Fitting a minibinder to a DinB family protein

How can a small helical protein grip a surface that mixes hydrophobic patches, charges of both signs and exposed backbone? That was the problem posed by a DinB family protein from Thermaceae, where the site spanned helices and a proline-rich loop.

The target sequence was: MDKAELKRIIAAHDWLWAQWWPALLTLSPQQARQAVGGSFPSLSATTAHMVWAEAAWLERLRGRAPMPAPAHPADLEGLYGLWQQIAAERQDWLEHADPDARITYTYSGGTATNTVAEIVLHFISHAHFHRGQLASQMRLLGLQPPSVHLIGFFRL

The 91-residue starting binder was: MRASREERAEVIRAFHYLAAVDGRREFRERGRFIRRLLRRIRGKIDPEAYRRAREVLERALEAAEREGRLSLEEARRYAREGIAILREFAR

Modelled complex:
Amino acid sequence: MDKAELKRIIAAHDWLWAQWWPALLTLSPQQARQAVGGSFPSLSATTAHMVWAEAAWLERLRGRAPMPAPAHPADLEGLYGLWQQIAAERQDWLEHADPDARITYTYSGGTATNTVAEIVLHFISHAHFHRGQLASQMRLLGLQPPSVHLIGFFRL
Amino acid sequence: MRASREERAEVIRAFHYLAAVDGRREFRERGRFIRRLLRRIRGKIDPEAYRRAREVLERALEAAEREGRLSLEEARRYAREGIAILREFAR
């Protein structure tokens, strides 16, 4: 994967977030916090995990230890502000990124080494996995999730 | 001498984390972390920016110690003010 391809996949990831944030930000606090099940119990908990995961991977890409994940419940407006900050920092980092560079980092299972491209593919895939969970959680609350998929970005 | 773009971004991100918190215990934990970050860049940023950001952080922590949903919302508003202060002086 070259740098142009890496940038395009990241743009698709951000395009999906641009569809999802309006849906999340219209939730009442009760809807956002209601326990409905899944890997994380609520829409706000799932979203918090997704945003923290992106933040954590950016820190690792920069050679830093990530901050601990927040406890739940989490405020969706605050999470959006955090995500906007992370996305801006990621865009700045991306201008100088090398897809083939090897990153050694720590995680709960120890130490690992992966390329930049592998890490980017991972956090994009991870976000999409949890978007499926968000969609299911919204339907369990009687809500309509965004009807968007990655392929839609590549049709533009 | 000056704080790097990255050092400033770290503090701003930490305030964003604080603005996302919806629990008093976690708010205190993250607020203490931000105190450390601010201390680390003291003398590397505009003294007025440091003073105002530190003051706003302490108001946020005081608000978070009070009971009630409105006090935590107030605490988060102070955290957002910290973001604005740090961005203003960073240009």

All structures and effects described here were predicted by a model, and none was checked by experiment. Each mutant of the binder was compared with its parent, the best design up to that point.

The first mutant combined H to T at position 16 with A to Y at position 20, and was expected to reduce affinity sharply. In the parent's first helix, H16 lay against target G81, L82 and Q85, while A20 nestled against target G78 and L79. The mutant could not be placed reliably. Lost histidine contacts or crowding by tyrosine could have been responsible.

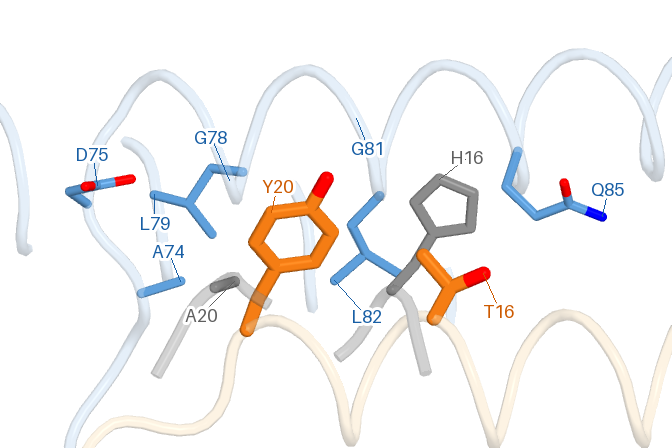
H to T at position 16 and A to Y at position 20 near target G78, L79 and L82, with old side chains gray, new ones orange and target residues blue. The close-ups each come from a single predicted structure, whose polar contacts are dashed; some don't hold up in repeat predictions, and the text doesn't count them.

E to Y at position 26 was also expected to reduce affinity greatly. From the binder's second helix, the glutamate had touched target P70 and hydrogen-bonded to the backbone of target A71. No dependable binding mode remained, suggesting that tyrosine fitted this loop poorly.

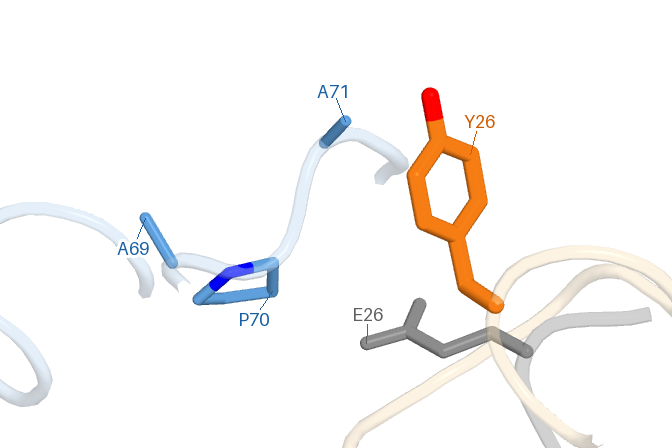
E to Y at position 26, beside target P70 and A71.

With R to M at position 13, affinity was expected to stay about the same. The arginine formed salt bridges with target E59 and E89, but sat near the like charges of target R62 and R64. Methionine instead rested against target L82, Q85 and I86, perhaps an even trade of mixed electrostatics for hydrophobic contact. The parent was retained.

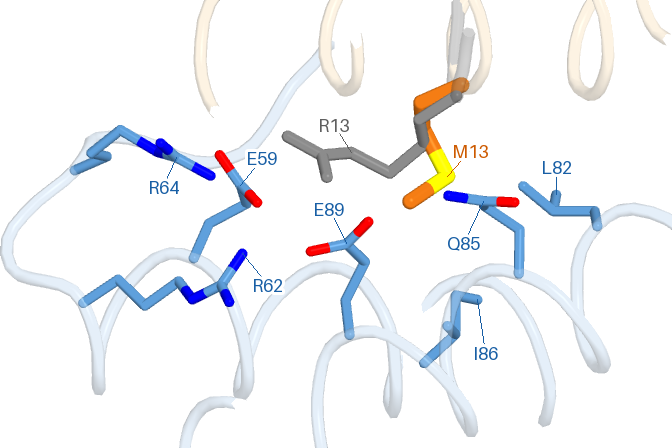
R to M at position 13, among target E59, L82, I86 and E89.

Changing Y to D at position 17 was expected to reduce affinity. The tyrosine had lain among target W52, M67 and L82, and the mutant's placement was uncertain. A short, charged side chain was probably a poor cover for that hydrophobic patch.

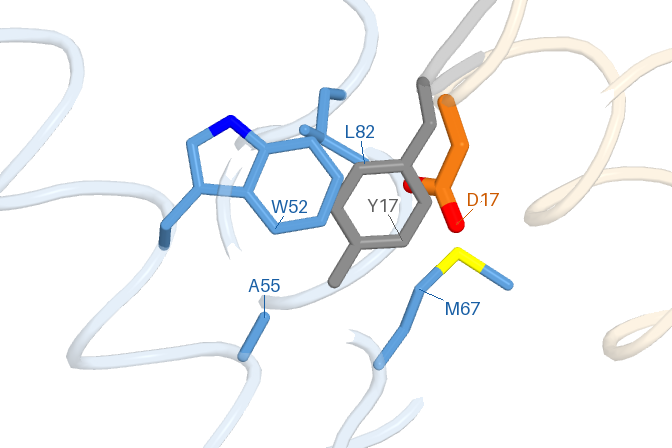
Y to D at position 17, facing target W52, M67 and L82.

R to Y at position 13 was expected to reduce affinity severely, and gave no convincing complex. Methionine had surrendered the same salt bridges without evident cost, so the likelier trouble was fitting a rigid ring where flexible chains had been accommodated.

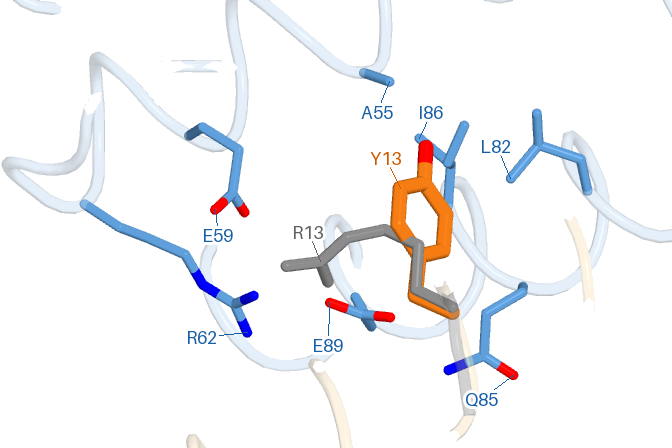
R to Y at position 13, overlaid on the parent's pose near target E59, I86 and E89.

Shortening E to D at position 26 was expected to enhance affinity. The aspartate only grazed target A71, while binder R30 gained contact with target P70. The shorter acid may have let the second helix settle against the loop, though its own contacts did not explain the gain. This mutant became the parent.

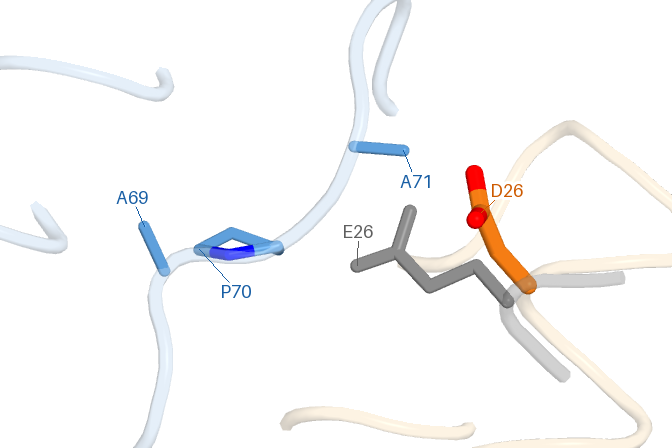
E to D at position 26, beside target P70 and A71.

Together, E to A at position 6 and D to K at position 26 were expected to reduce affinity greatly. One removed the acid paired with target R64, and the other reversed the charge beside target A71. The complex became uncertain, and the pair alone could not show which mattered.

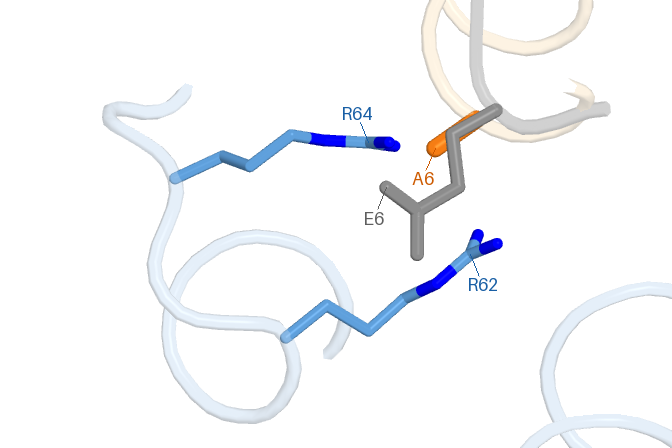
E to A at position 6, near target R62 and R64.

A to K at position 20 was expected to reduce affinity steeply. The alanine had sat against target G78 and L79, its backbone hydrogen-bonded to that of target D75. Lysine yielded no reliable arrangement, plausibly because so close an approach left little room for a long side chain.

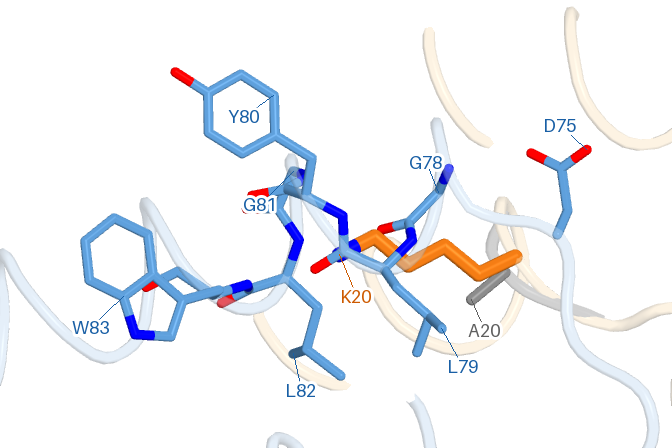
A to K at position 20, overlaid on the parent's pose near target D75, G78 and L79.

The next mutant, E to W at position 6 with A to S at position 9, was expected to reduce affinity. Tryptophan exchanged the salt bridge to target R64 for contact with target R62 and W93, and serine leaned more fully on target E89. Binder E10 took over the pairing with target R64. These contacts offered no clear reason for the loss.

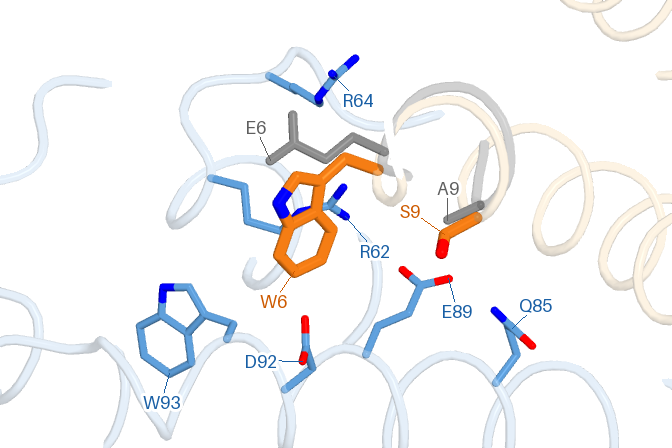
E to W at position 6 and A to S at position 9, near target R62, R64, E89 and W93.

A to I at position 9 was expected to reduce affinity drastically. Alanine had only brushed target E89, yet with isoleucine the binder had no trustworthy placement. A bulky, branched group may have crowded that acid and held the first helix away.

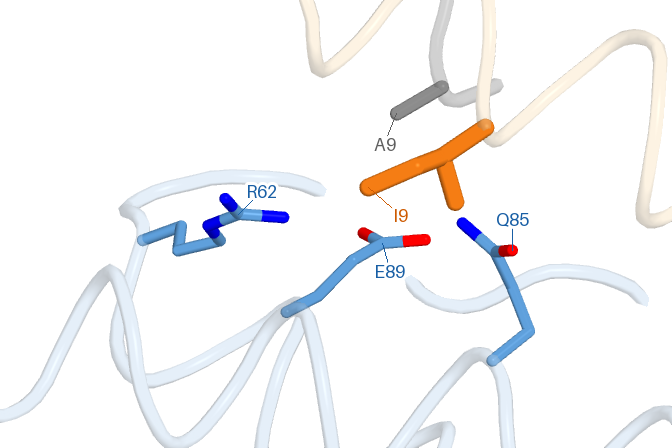
A to I at position 9, overlaid on the parent's pose near target R62, Q85 and E89.

On its own, D to K at position 26 was expected to reduce affinity greatly, again leaving the complex unresolved. Lysine was therefore sufficient for a large loss without the change at position 6. Its length, its positive charge or both apparently suited the loop around target A71 poorly.

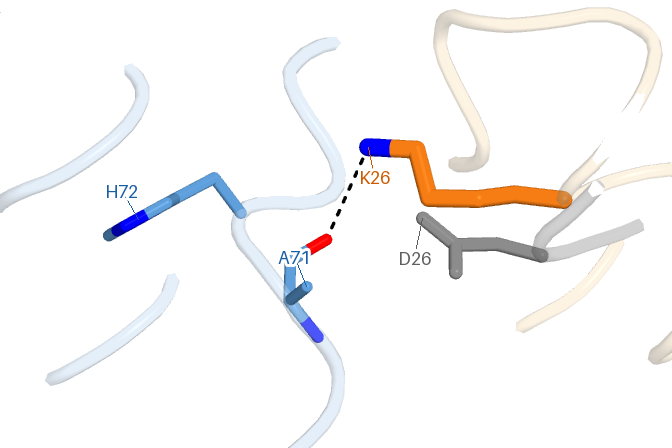
D to K at position 26, beside target A71 and H72.

Lengthening D to E at position 22, in a binder loop, was expected to reduce affinity. Glutamate kept the salt bridge to target R33 and the contact with target A74, and also reached target P73 and D75. Despite a new hydrogen bond to the latter's backbone, bringing the acids together may have cost more than it gained.

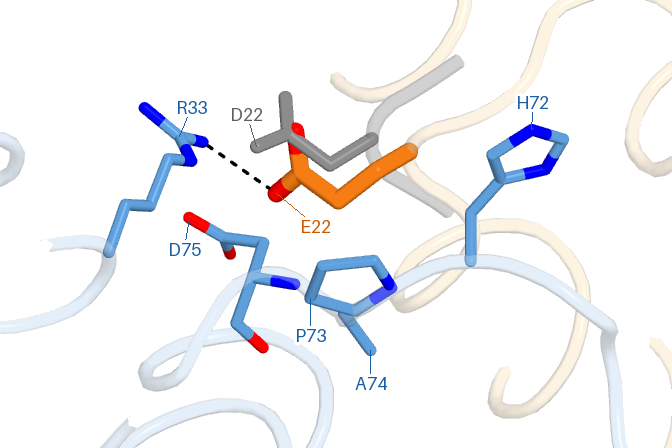
D to E at position 22, among target R33, P73, A74 and D75.

R to E at position 40 was expected to enhance affinity greatly. Neither residue, on the binder's second helix, made lasting contact with the target. Elsewhere, binder A9 and R13 gained contact with target E89 and Q85 respectively, and binder E10 paired with target R64 as binder E6 lost its packing there. The effect was presumably indirect, perhaps through easing repulsion within this arginine-rich helix. This mutant became the parent.

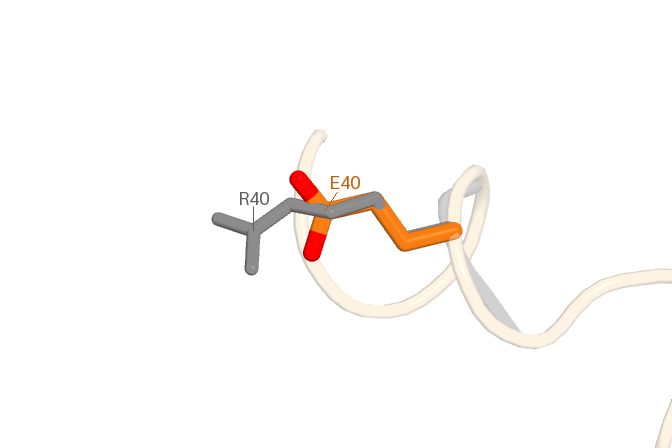
R to E at position 40, with the old binder overlaid on the new pose and no target residue near enough to draw.

Combining D to E at position 26 with F to E at position 33 was expected to reduce affinity sharply. In this parent, D26 hydrogen-bonded to the backbone of target A71 and H72, whereas glutamate kept only the former bond. Position 33 lost its hydrophobic contact with target M67, and the binder's first helix shed contacts too. Either substitution could have contributed.

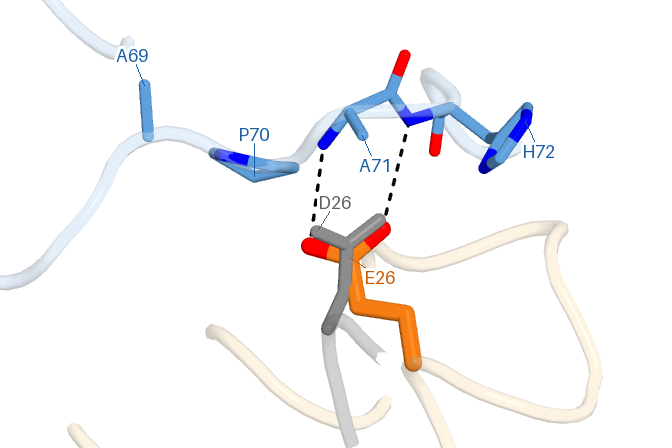
D to E at position 26, beside target P70, A71 and H72.

V to M at position 21, together with V to A at position 56, was expected to enhance affinity. In the binder's loop, methionine kept valine's contact with target P70 but gave up target W52, while position 56, in the third helix, stayed off the interface. Among other shifts, binder A20 regained its backbone bond to target D75, and binder Y17 traded target E59 and M67 for P70. Neither substitution could be credited alone, and both passed into the new parent.

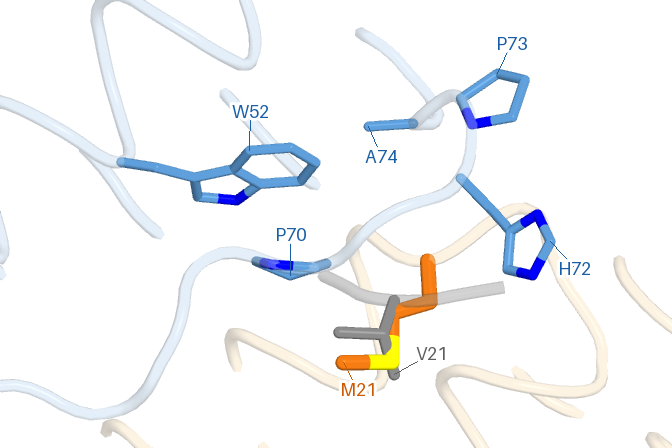
V to M at position 21, near target W52 and P70.

D to F at position 26 was expected to reduce affinity. The ring still touched target P70 and H72, but the hydrogen bonds to the loop's backbone vanished. Binder R30 and F33 also lost contacts along that loop, suggesting that the small acid had helped seat the second helix.

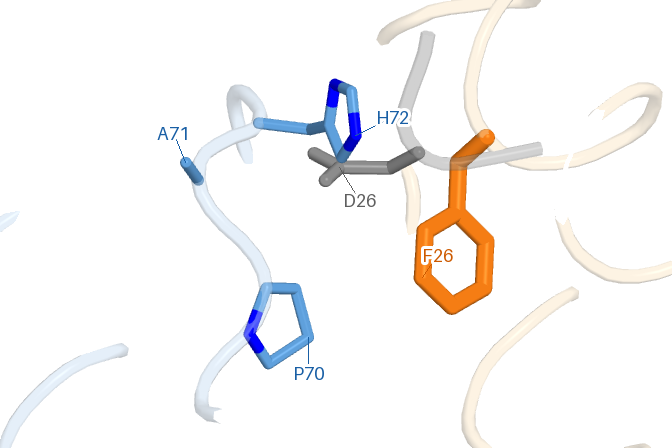
D to F at position 26, beside target P70, A71 and H72.

Pairing R to L at position 13 with D to G at position 22 was expected to reduce affinity severely, and no credible binding geometry emerged. Gone were the arginine that bridged to target E59 and E89 and the aspartate that bridged to target R33. Leucine may have fitted less well than methionine, or glycine may have loosened the binder's loop.

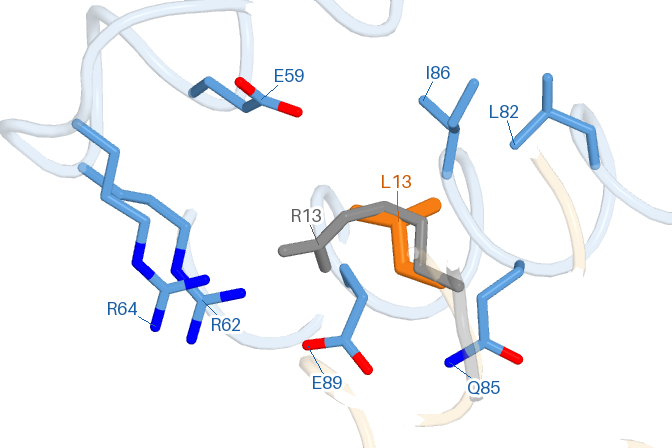
R to L at position 13, among target E59, L82, I86 and E89.

Y to F at position 17 with D to E at position 26 was expected to leave affinity essentially unchanged. Phenylalanine preserved the contacts with target W52, P70 and L82 and added target A55, while glutamate touched only target A71 and lost the backbone bonds. A gain may have offset a loss. The parent was kept.

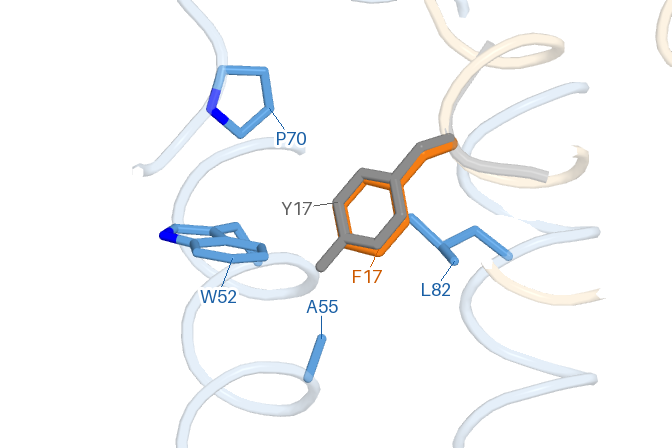
Y to F at position 17, among target W52, A55, P70 and L82.

The best design thus carried V to M at position 21, E to D at position 26, R to E at position 40 and V to A at position 56. Together these were expected to enhance affinity greatly over the start, and the interface was modelled with confidence.

Its sequence was: MRASREERAEVIRAFHYLAAMDGRRDFRERGRFIRRLLREIRGKIDPEAYRRAREALERALEAAEREGRLSLEEARRYAREGIAILREFAR

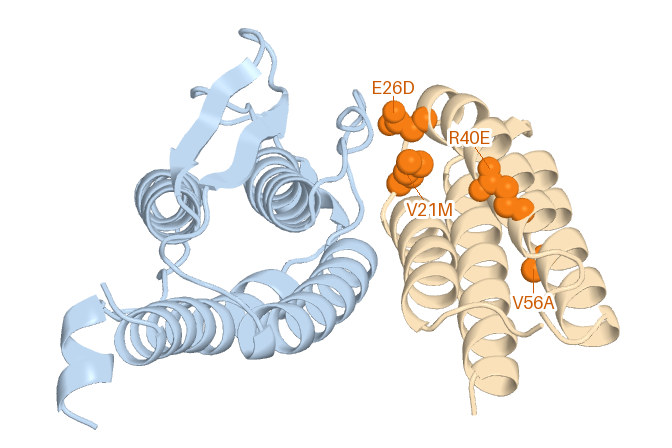
The final complex, with the target pale blue, the binder pale orange and side chains that differ from the start as orange spheres.

What did this target want? Along the binder's first helix, the predictions favored histidine at 16 against target G81, L82 and Q85, an aromatic ring at 17 over target W52 and L82, and small residues at 9 and 20. Position 13 accepted a long, flexible arginine or methionine. Beyond that helix, they favored short acids at 22, facing target R33, and at 26, facing the backbone of target A71 and H72, with binder R30 and F33 covering target M67. Away from the interface, they preferred glutamate to arginine at 40. They argued against bulk at 9 or 20, tyrosine at 13, aspartate at 17, a longer acid at 22, and lysine or an aromatic ring at 26.